# Designing a nanobody against a CheX-like protein

The surface covered by the nanobody is made of several β-strands, the loops beside them and a small part of a helix. It belongs to our target, a chemotaxis phosphatase CheX-like domain-containing protein from Geobacteraceae. All structures and binding outcomes here come from computation, not measurement.

Target sequence: MICKEILGQLNTTEEQLVELLDHDVREIFSTMVAAEISPSQPAVTVKKFKDCVTAMVGFAGNYNGMISINTPQKLAMAFASQMLGMEITECDDDVRDGLGEIANMIGGSFKHHFVTDGREVRLSTPSVISGDEYVMNVGSIPDTLTLMFEFNGENFMISVYLEAGE

Starting nanobody: QVQLQESGGGLVQAGDSLRLSCTTSGSTSRIFIMGWFRQAPGEEREFGASIARTGRAKYADSVKGRFTISRDNAKNTVYLQMNSLKAEDTAVYYCAADMTLRSSFSNDADYWGQGTQVTVSS

Predicted structure:
Amino acid sequence: MICKEILGQLNTTEEQLVELLDHDVREIFSTMVAAEISPSQPAVTVKKFKDCVTAMVGFAGNYNGMISINTPQKLAMAFASQMLGMEITECDDDVRDGLGEIANMIGGSFKHHFVTDGREVRLSTPSVISGDEYVMNVGSIPDTLTLMFEFNGENFMISVYLEAGE
Amino acid sequence: QVQLQESGGGLVQAGDSLRLSCTTSGSTSRIFIMGWFRQAPGEEREFGASIARTGRAKYADSVKGRFTISRDNAKNTVYLQMNSLKAEDTAVYYCAADMTLRSSFSNDADYWGQGTQVTVSS
């Protein structure tokens, strides 16, 4: 749940954020990844990840935040394969870079919708991790919105954390 | 803590149908996938079917077309409708649930039921 104070600063509602993020993420995947992902599902708290990749992009300015994408490695490999037009057989740097680029595009799209007087929010470069097993508190952190999507029978997540800036 | 309880197993003849149920209790809000595995005597436990929170189902090749997995969110229950049963379907059927994001629903899922016996005589 994102608090009303932050929603007020963005001049939006949580329902509008969900609709906007659902639309933008699905459009990015359709156009840039050639993947028709499912409509989003309500947030489900996931803390443990096995054979996954996580890409993160931060933003700072009038408000601060982070967008993360959490996906199984097999699905991240499928995304990279479609983006590059080649077969991918292992979770390598191309897979991690591809997911980072997806996170960057989502961050850019999100930033574009909430610019009030030009460029008041700056994006970081993507940070990407992968591993056999790790724990992250995704969706259980206050002021976080998490959406679940599906492609090829596998689930992945997009999370937006927001806080007041200055 | 999540508890899973299976029911509906029993002895039937080849060609018959059975419906298994798996009811969840406890902290169920974080479960994003549930399903069924089965284990014949002396065999390893194998995947049968799964259903995601979205309602999307997946099936092992050996049961496609004969088994149907479904869920009733109001009752916190997942069902396995087993039609056209064969002797080779004889096994203990285990319900499983997962809160870990991973590529495929697997034998190391987070929560398991105690199992229900299904015996198909020829």

Residues are numbered sequentially along each chain, without an antibody numbering scheme. At the start, the binder's CDR1 lies by target T45 and K47, its CDR2 by Q41, V44 and E150, and its CDR3 along the K48–K50 strand. Mutations are always in the binder, and each design is built on and compared with the reference, the best design so far.

1. R30S/R53W/L101V/S103N likely makes a much poorer binder than the reference. Originally, R30 rests on target T45 and K47, R53 on V44, and S103 on K74, while L101 sits among F49, C52, N70, P72 and N155. The variant has no reliable pose. A shorter valine may underfill that site, but no mutation can be singled out.

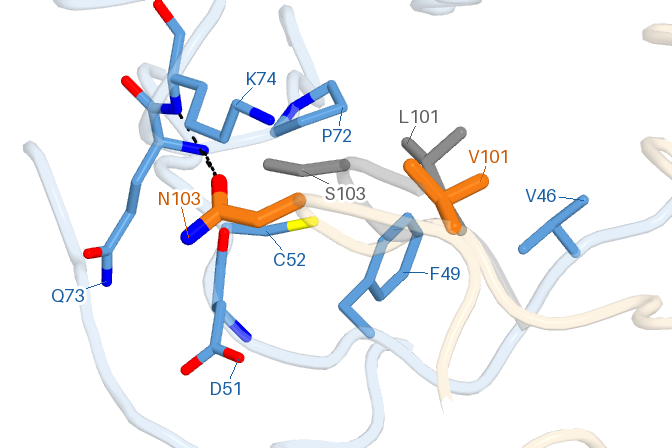
L101V and S103N near target F49, C52, P72 and K74, with old side chains gray, new ones orange and target residues blue, as in all close-ups. The close-ups each come from a single predicted structure, whose polar contacts are dashed; the text goes by what most predictions agree on, which may be fewer bonds.

2. With T54N, the binder is predicted to bind about as before. In CDR2, asparagine lies against target Q41 just as threonine does, and binder K58 gains contact with G153. Exchanging these small polar residues seems to matter little here, and the mutation is not kept.

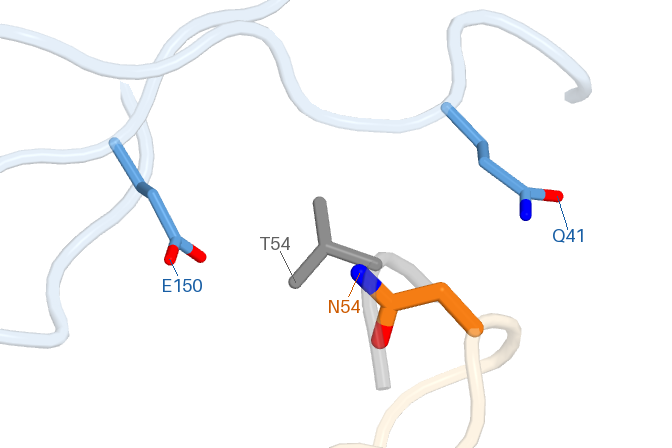
T54N beside target Q41 and E150.

3. In the R30K/T100S/L101T/S103A variant, modelled binding is far weaker than in the reference, and the binder cannot be placed with confidence. Lysine preserves the charge at 30, but T100, which lies on target K48 and F49, shrinks along with its CDR3 partners. Lost nonpolar packing is a plausible cause.

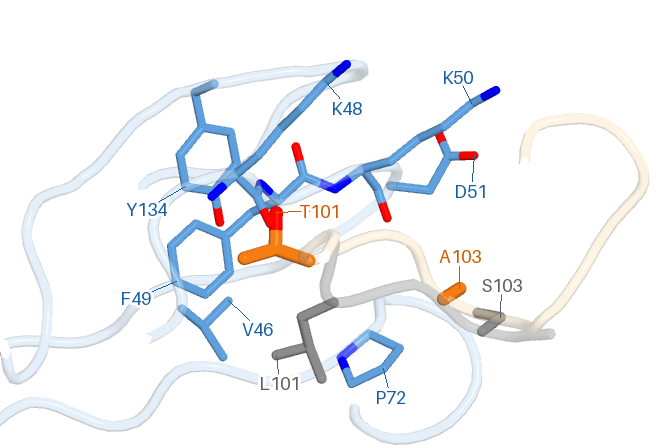
L101T and S103A, overlaid on the reference pose, near target F49, K50 and P72.

4. S29G/R30G/F32R/R56Y sharply weakens predicted affinity. In the reference, CDR1 residues S29 and F32 only graze the target around V44, while R56 forms a salt bridge with E150. Tyrosine cannot supply that charge, and adjacent glycines may loosen CDR1. With no dependable pose, these effects cannot be separated.

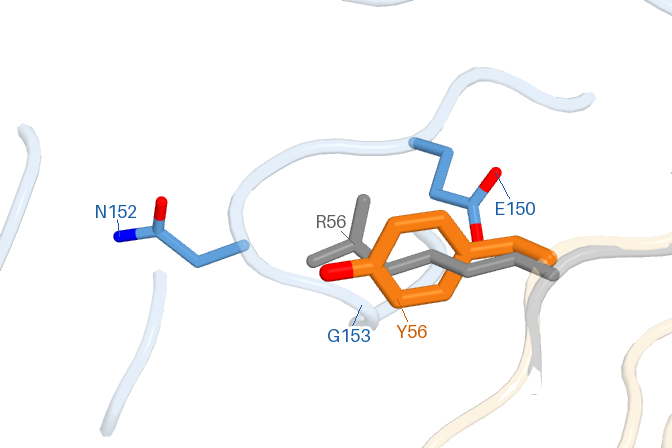
R56Y near target E150, N152 and G153.

5. For S103T, the calculation gives a large loss in affinity. Serine touches K74 in the target's helix, and adding just a methyl group leaves no convincing complex. Threonine branches close to the backbone, so it may crowd this spot or disturb the shape of CDR3.

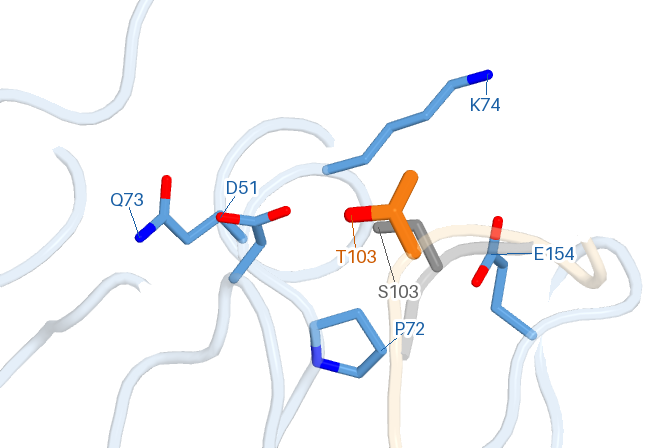
S103T near target P72, Q73 and K74.

6. F32I/A52L/T54N/M99V likely makes a much better binder than the reference. Where alanine only brushes target E150, L52 packs against E150, G153 and N155. N54 leaves Q41 to hydrogen-bond with the backbones of P39 and S40, and binder R53 moves from V44 to Q41. Binder K58 reaches G153, S103 bonds to the K74 backbone, and positions 32 and 99 still touch only lightly.

Since T54N alone changes little, its new bonds appear to depend on the other mutations, perhaps through leucine filling a gap and settling CDR2. All four are carried forward in the new reference.

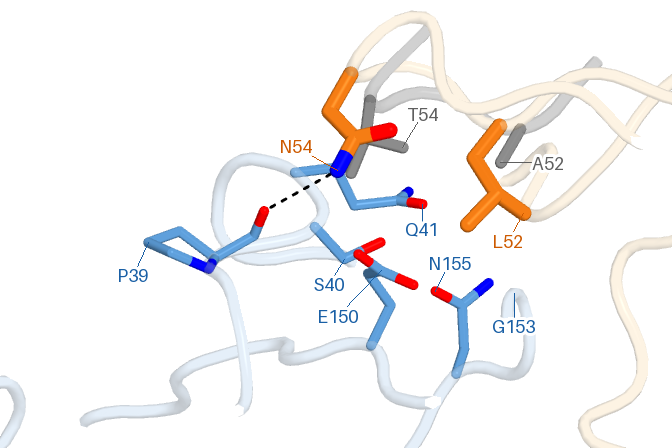
T54N and A52L with target P39, S40, E150, G153 and N155.

7. With F105L, the binder is expected to bind the target more readily. Neither side chain at this CDR3 position makes lasting contact with the target, and binder S103 loses its hold on K74. The contacts do not explain the gain, which may arise within the loop itself. F105L joins the reference.

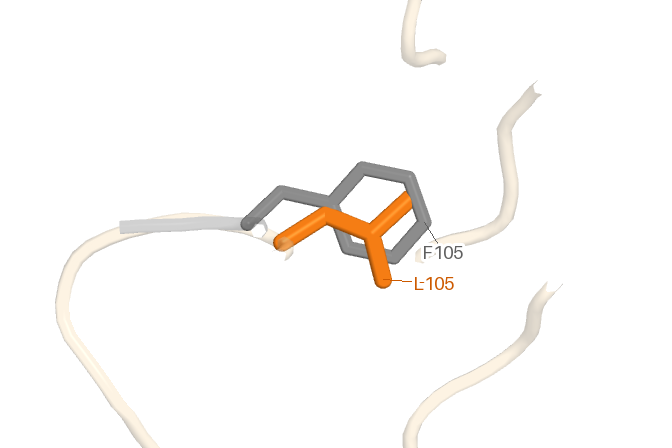
F105L, with no target residue near enough to draw.

8. In the D108N variant, computed binding is far weaker than in the reference. The CDR3 aspartate forms a salt bridge with target K50; asparagine has nearly the same shape but no charge, and no trustworthy pose remains. This points to the negative charge as important.

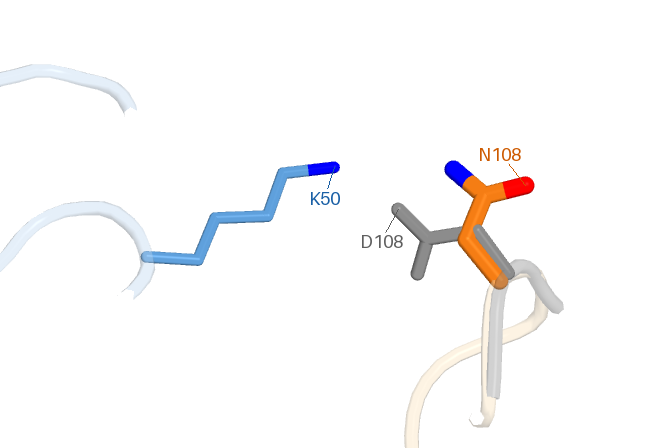
D108N, overlaid on the reference pose, beside target K50.

9. R56S leaves predicted affinity about as it is. Arginine lies on target E150 and N152 and forms a salt bridge with E150, whereas serine merely skims E150 and G153. Binder S103 regains contact with K74. Salt bridges can differ greatly in worth, and this one seems dispensable. The reference keeps R56.

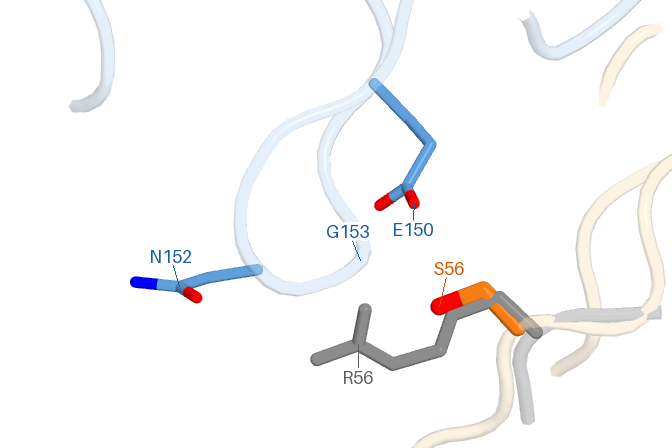
R56S near target E150, N152 and G153.

10. For I32N/L52T/L101M/R102D, the model gives a large loss in affinity and no clear placement. In the reference, I32 rests on target M148, L52 on E150, G153 and N155, and L101 reaches F156 and M157. Aspartate at 102 might seem to suit nearby K50, but any benefit could be swamped by changing these three nonpolar residues.

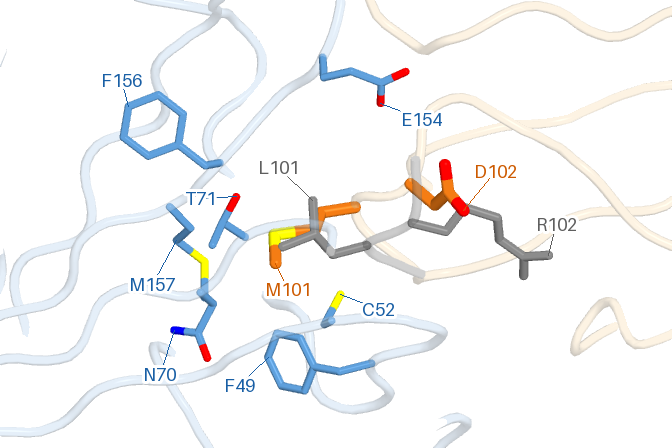
L101M and R102D near target F49, C52, N70 and F156.

11. I32T/L101Y/S103L/D108E likely makes a far poorer binder, with no well-defined pose. Threonine offers target M148 less nonpolar surface, tyrosine and leucine add bulk near P72, and glutamate keeps the charge facing K50 but lengthens its reach. Any of these could spoil the fit.

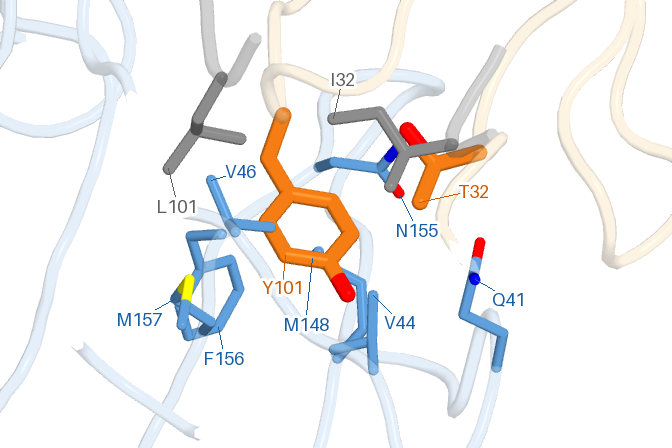
L101Y and I32T, overlaid on the reference pose, near target V46, M148, N155 and F156.

12. With R102F, the binder is predicted to bind much less readily. Arginine lies against target K50 despite their like charges, yet removing that apparent repulsion leaves the complex unresolved. The contacts offer no clear reason; a flexible, polar side chain may suit this part of CDR3 better than a rigid ring.

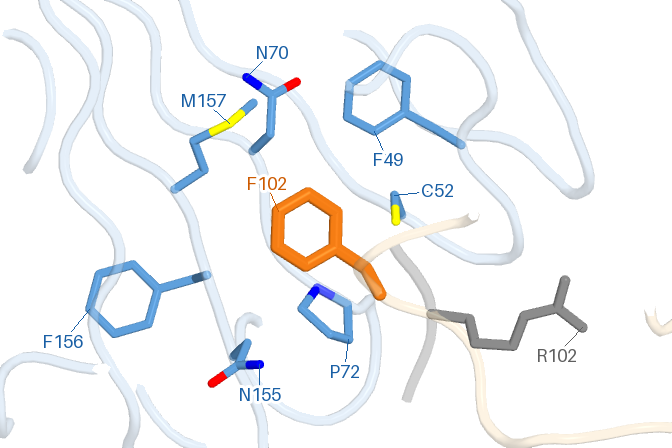
R102F with target F49, C52, P72 and N155.

13. In the R30S/I31Q/L101E/R102N variant, modelled binding is far weaker, and no pose is credible. R30 has only a marginal contact in this reference, and I31 meets target Q41 through a backbone hydrogen bond. Glutamate brings a charge into leucine's largely nonpolar site by F49 and F156, a likely cost, though it is not tested alone.

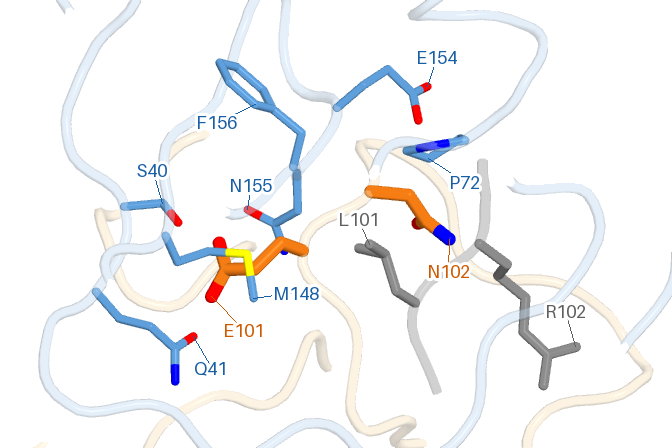
L101E and R102N, overlaid on the reference pose, near target P72, E154, N155 and F156.

14. N54R weakens predicted affinity. Arginine keeps the hydrogen bond to the target's P39 backbone and lies on Q41 and E150, but gives up asparagine's bonds to S40 and E150. Binder L52 gains contact with E154, while I31 loses its bond to Q41 and R56 its salt bridge. The longer side chain probably keeps CDR2 from sitting closely against this strand.

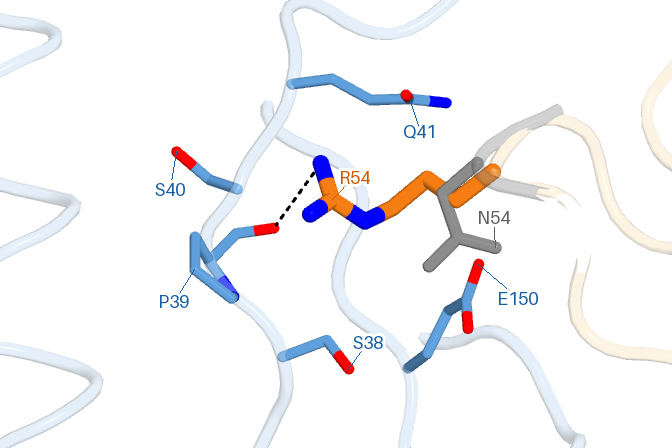
N54R with target P39, S40, Q41 and E150.

15. For R30H/I31K/S104R/D108L, the calculation gives a large loss in affinity and no firm pose. Besides altering CDR1, the design replaces S104, which hydrogen-bonds to target E154, and removes the charge paired with K50. The latter fits the result for D108N, although the other mutations may contribute.

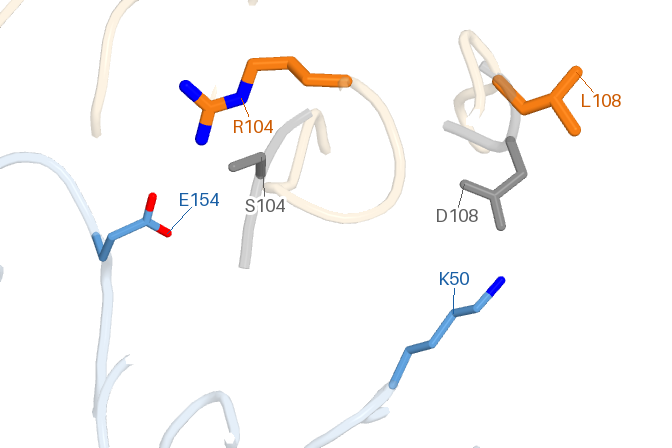
S104R and D108L, overlaid on the reference pose, with target K50 and E154.

16. T100W likely makes a much poorer binder than the reference. Tryptophan retains threonine's contacts with target K48 and F49 and adds K50 and E133. Binder S103 touches K74 again, but I31 loses its bond to Q41. The large ring may shift the binder's seating: more contact need not mean a better fit.

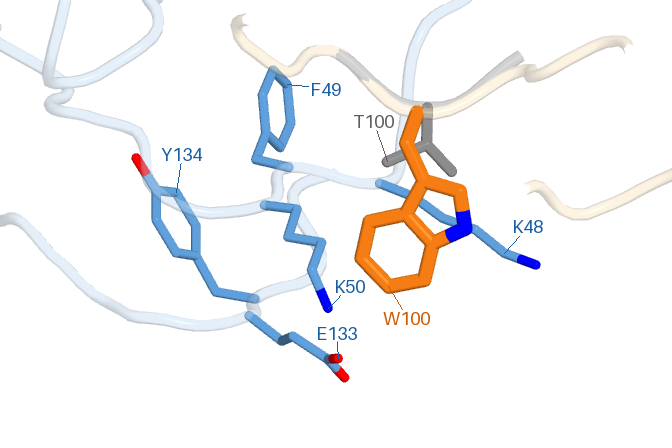
T100W with target K48, F49, K50 and E133.

17. With N54Y/R56G/K58N/S103P, the binder is expected to bind far less readily. Y54 rests on target Q41 without asparagine's hydrogen bonds, and G56 hardly reaches E150. N58 trades lysine's salt bridge with E154 for a bond to the G153 backbone. P103 packs on D51, P72 and K74, while binder L101 loses F156. The loss of CDR2's polar network probably contributes.

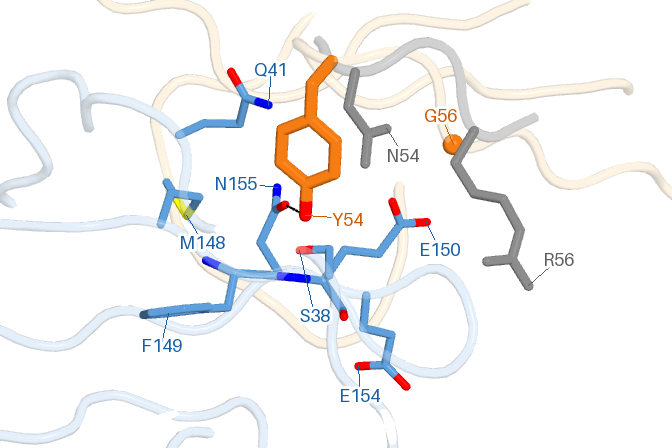
N54Y and R56G near target S38, Q41, E150 and E154.

The best design overall is design 7, carrying F32I/A52L/T54N/M99V/F105L. It is predicted to bind far better than the starting nanobody, with a confidently modelled interface.

Final sequence: QVQLQESGGGLVQAGDSLRLSCTTSGSTSRIIIMGWFRQAPGEEREFGASILRNGRAKYADSVKGRFTISRDNAKNTVYLQMNSLKAEDTAVYYCAADVTLRSSLSNDADYWGQGTQVTVSS

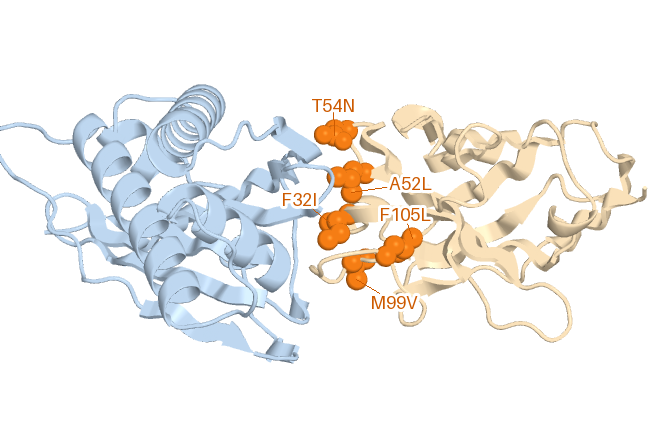
The final complex, with the target pale blue, the binder pale orange and the side chains that differ from the start as orange spheres.

What does this target want? The predictions favor a CDR3 that pairs its backbone with target K48 and K50 and sets a leucine, binder L101, among F49, C52, P72, F156 and M157. Every design replacing that leucine fares badly, though each has other mutations too. Single mutations support keeping the binder's negative D108 opposite K50, a modest T100, R102 and a small S103, and they favor leucine over phenylalanine at 105.

In CDR2, the predictions favor L52 against target E150, G153 and N155, together with a compact N54 bonding to P39 and S40, and in CDR1 a nonpolar I32 on M148. These are supported as a group, along with V99. Binder K58 and S104 offer polar partners to target E154, while position 56 tolerates serine. The changes to avoid are large aromatics at 100 or 102, threonine at 103, arginine at 54 and loss of the charge at 108.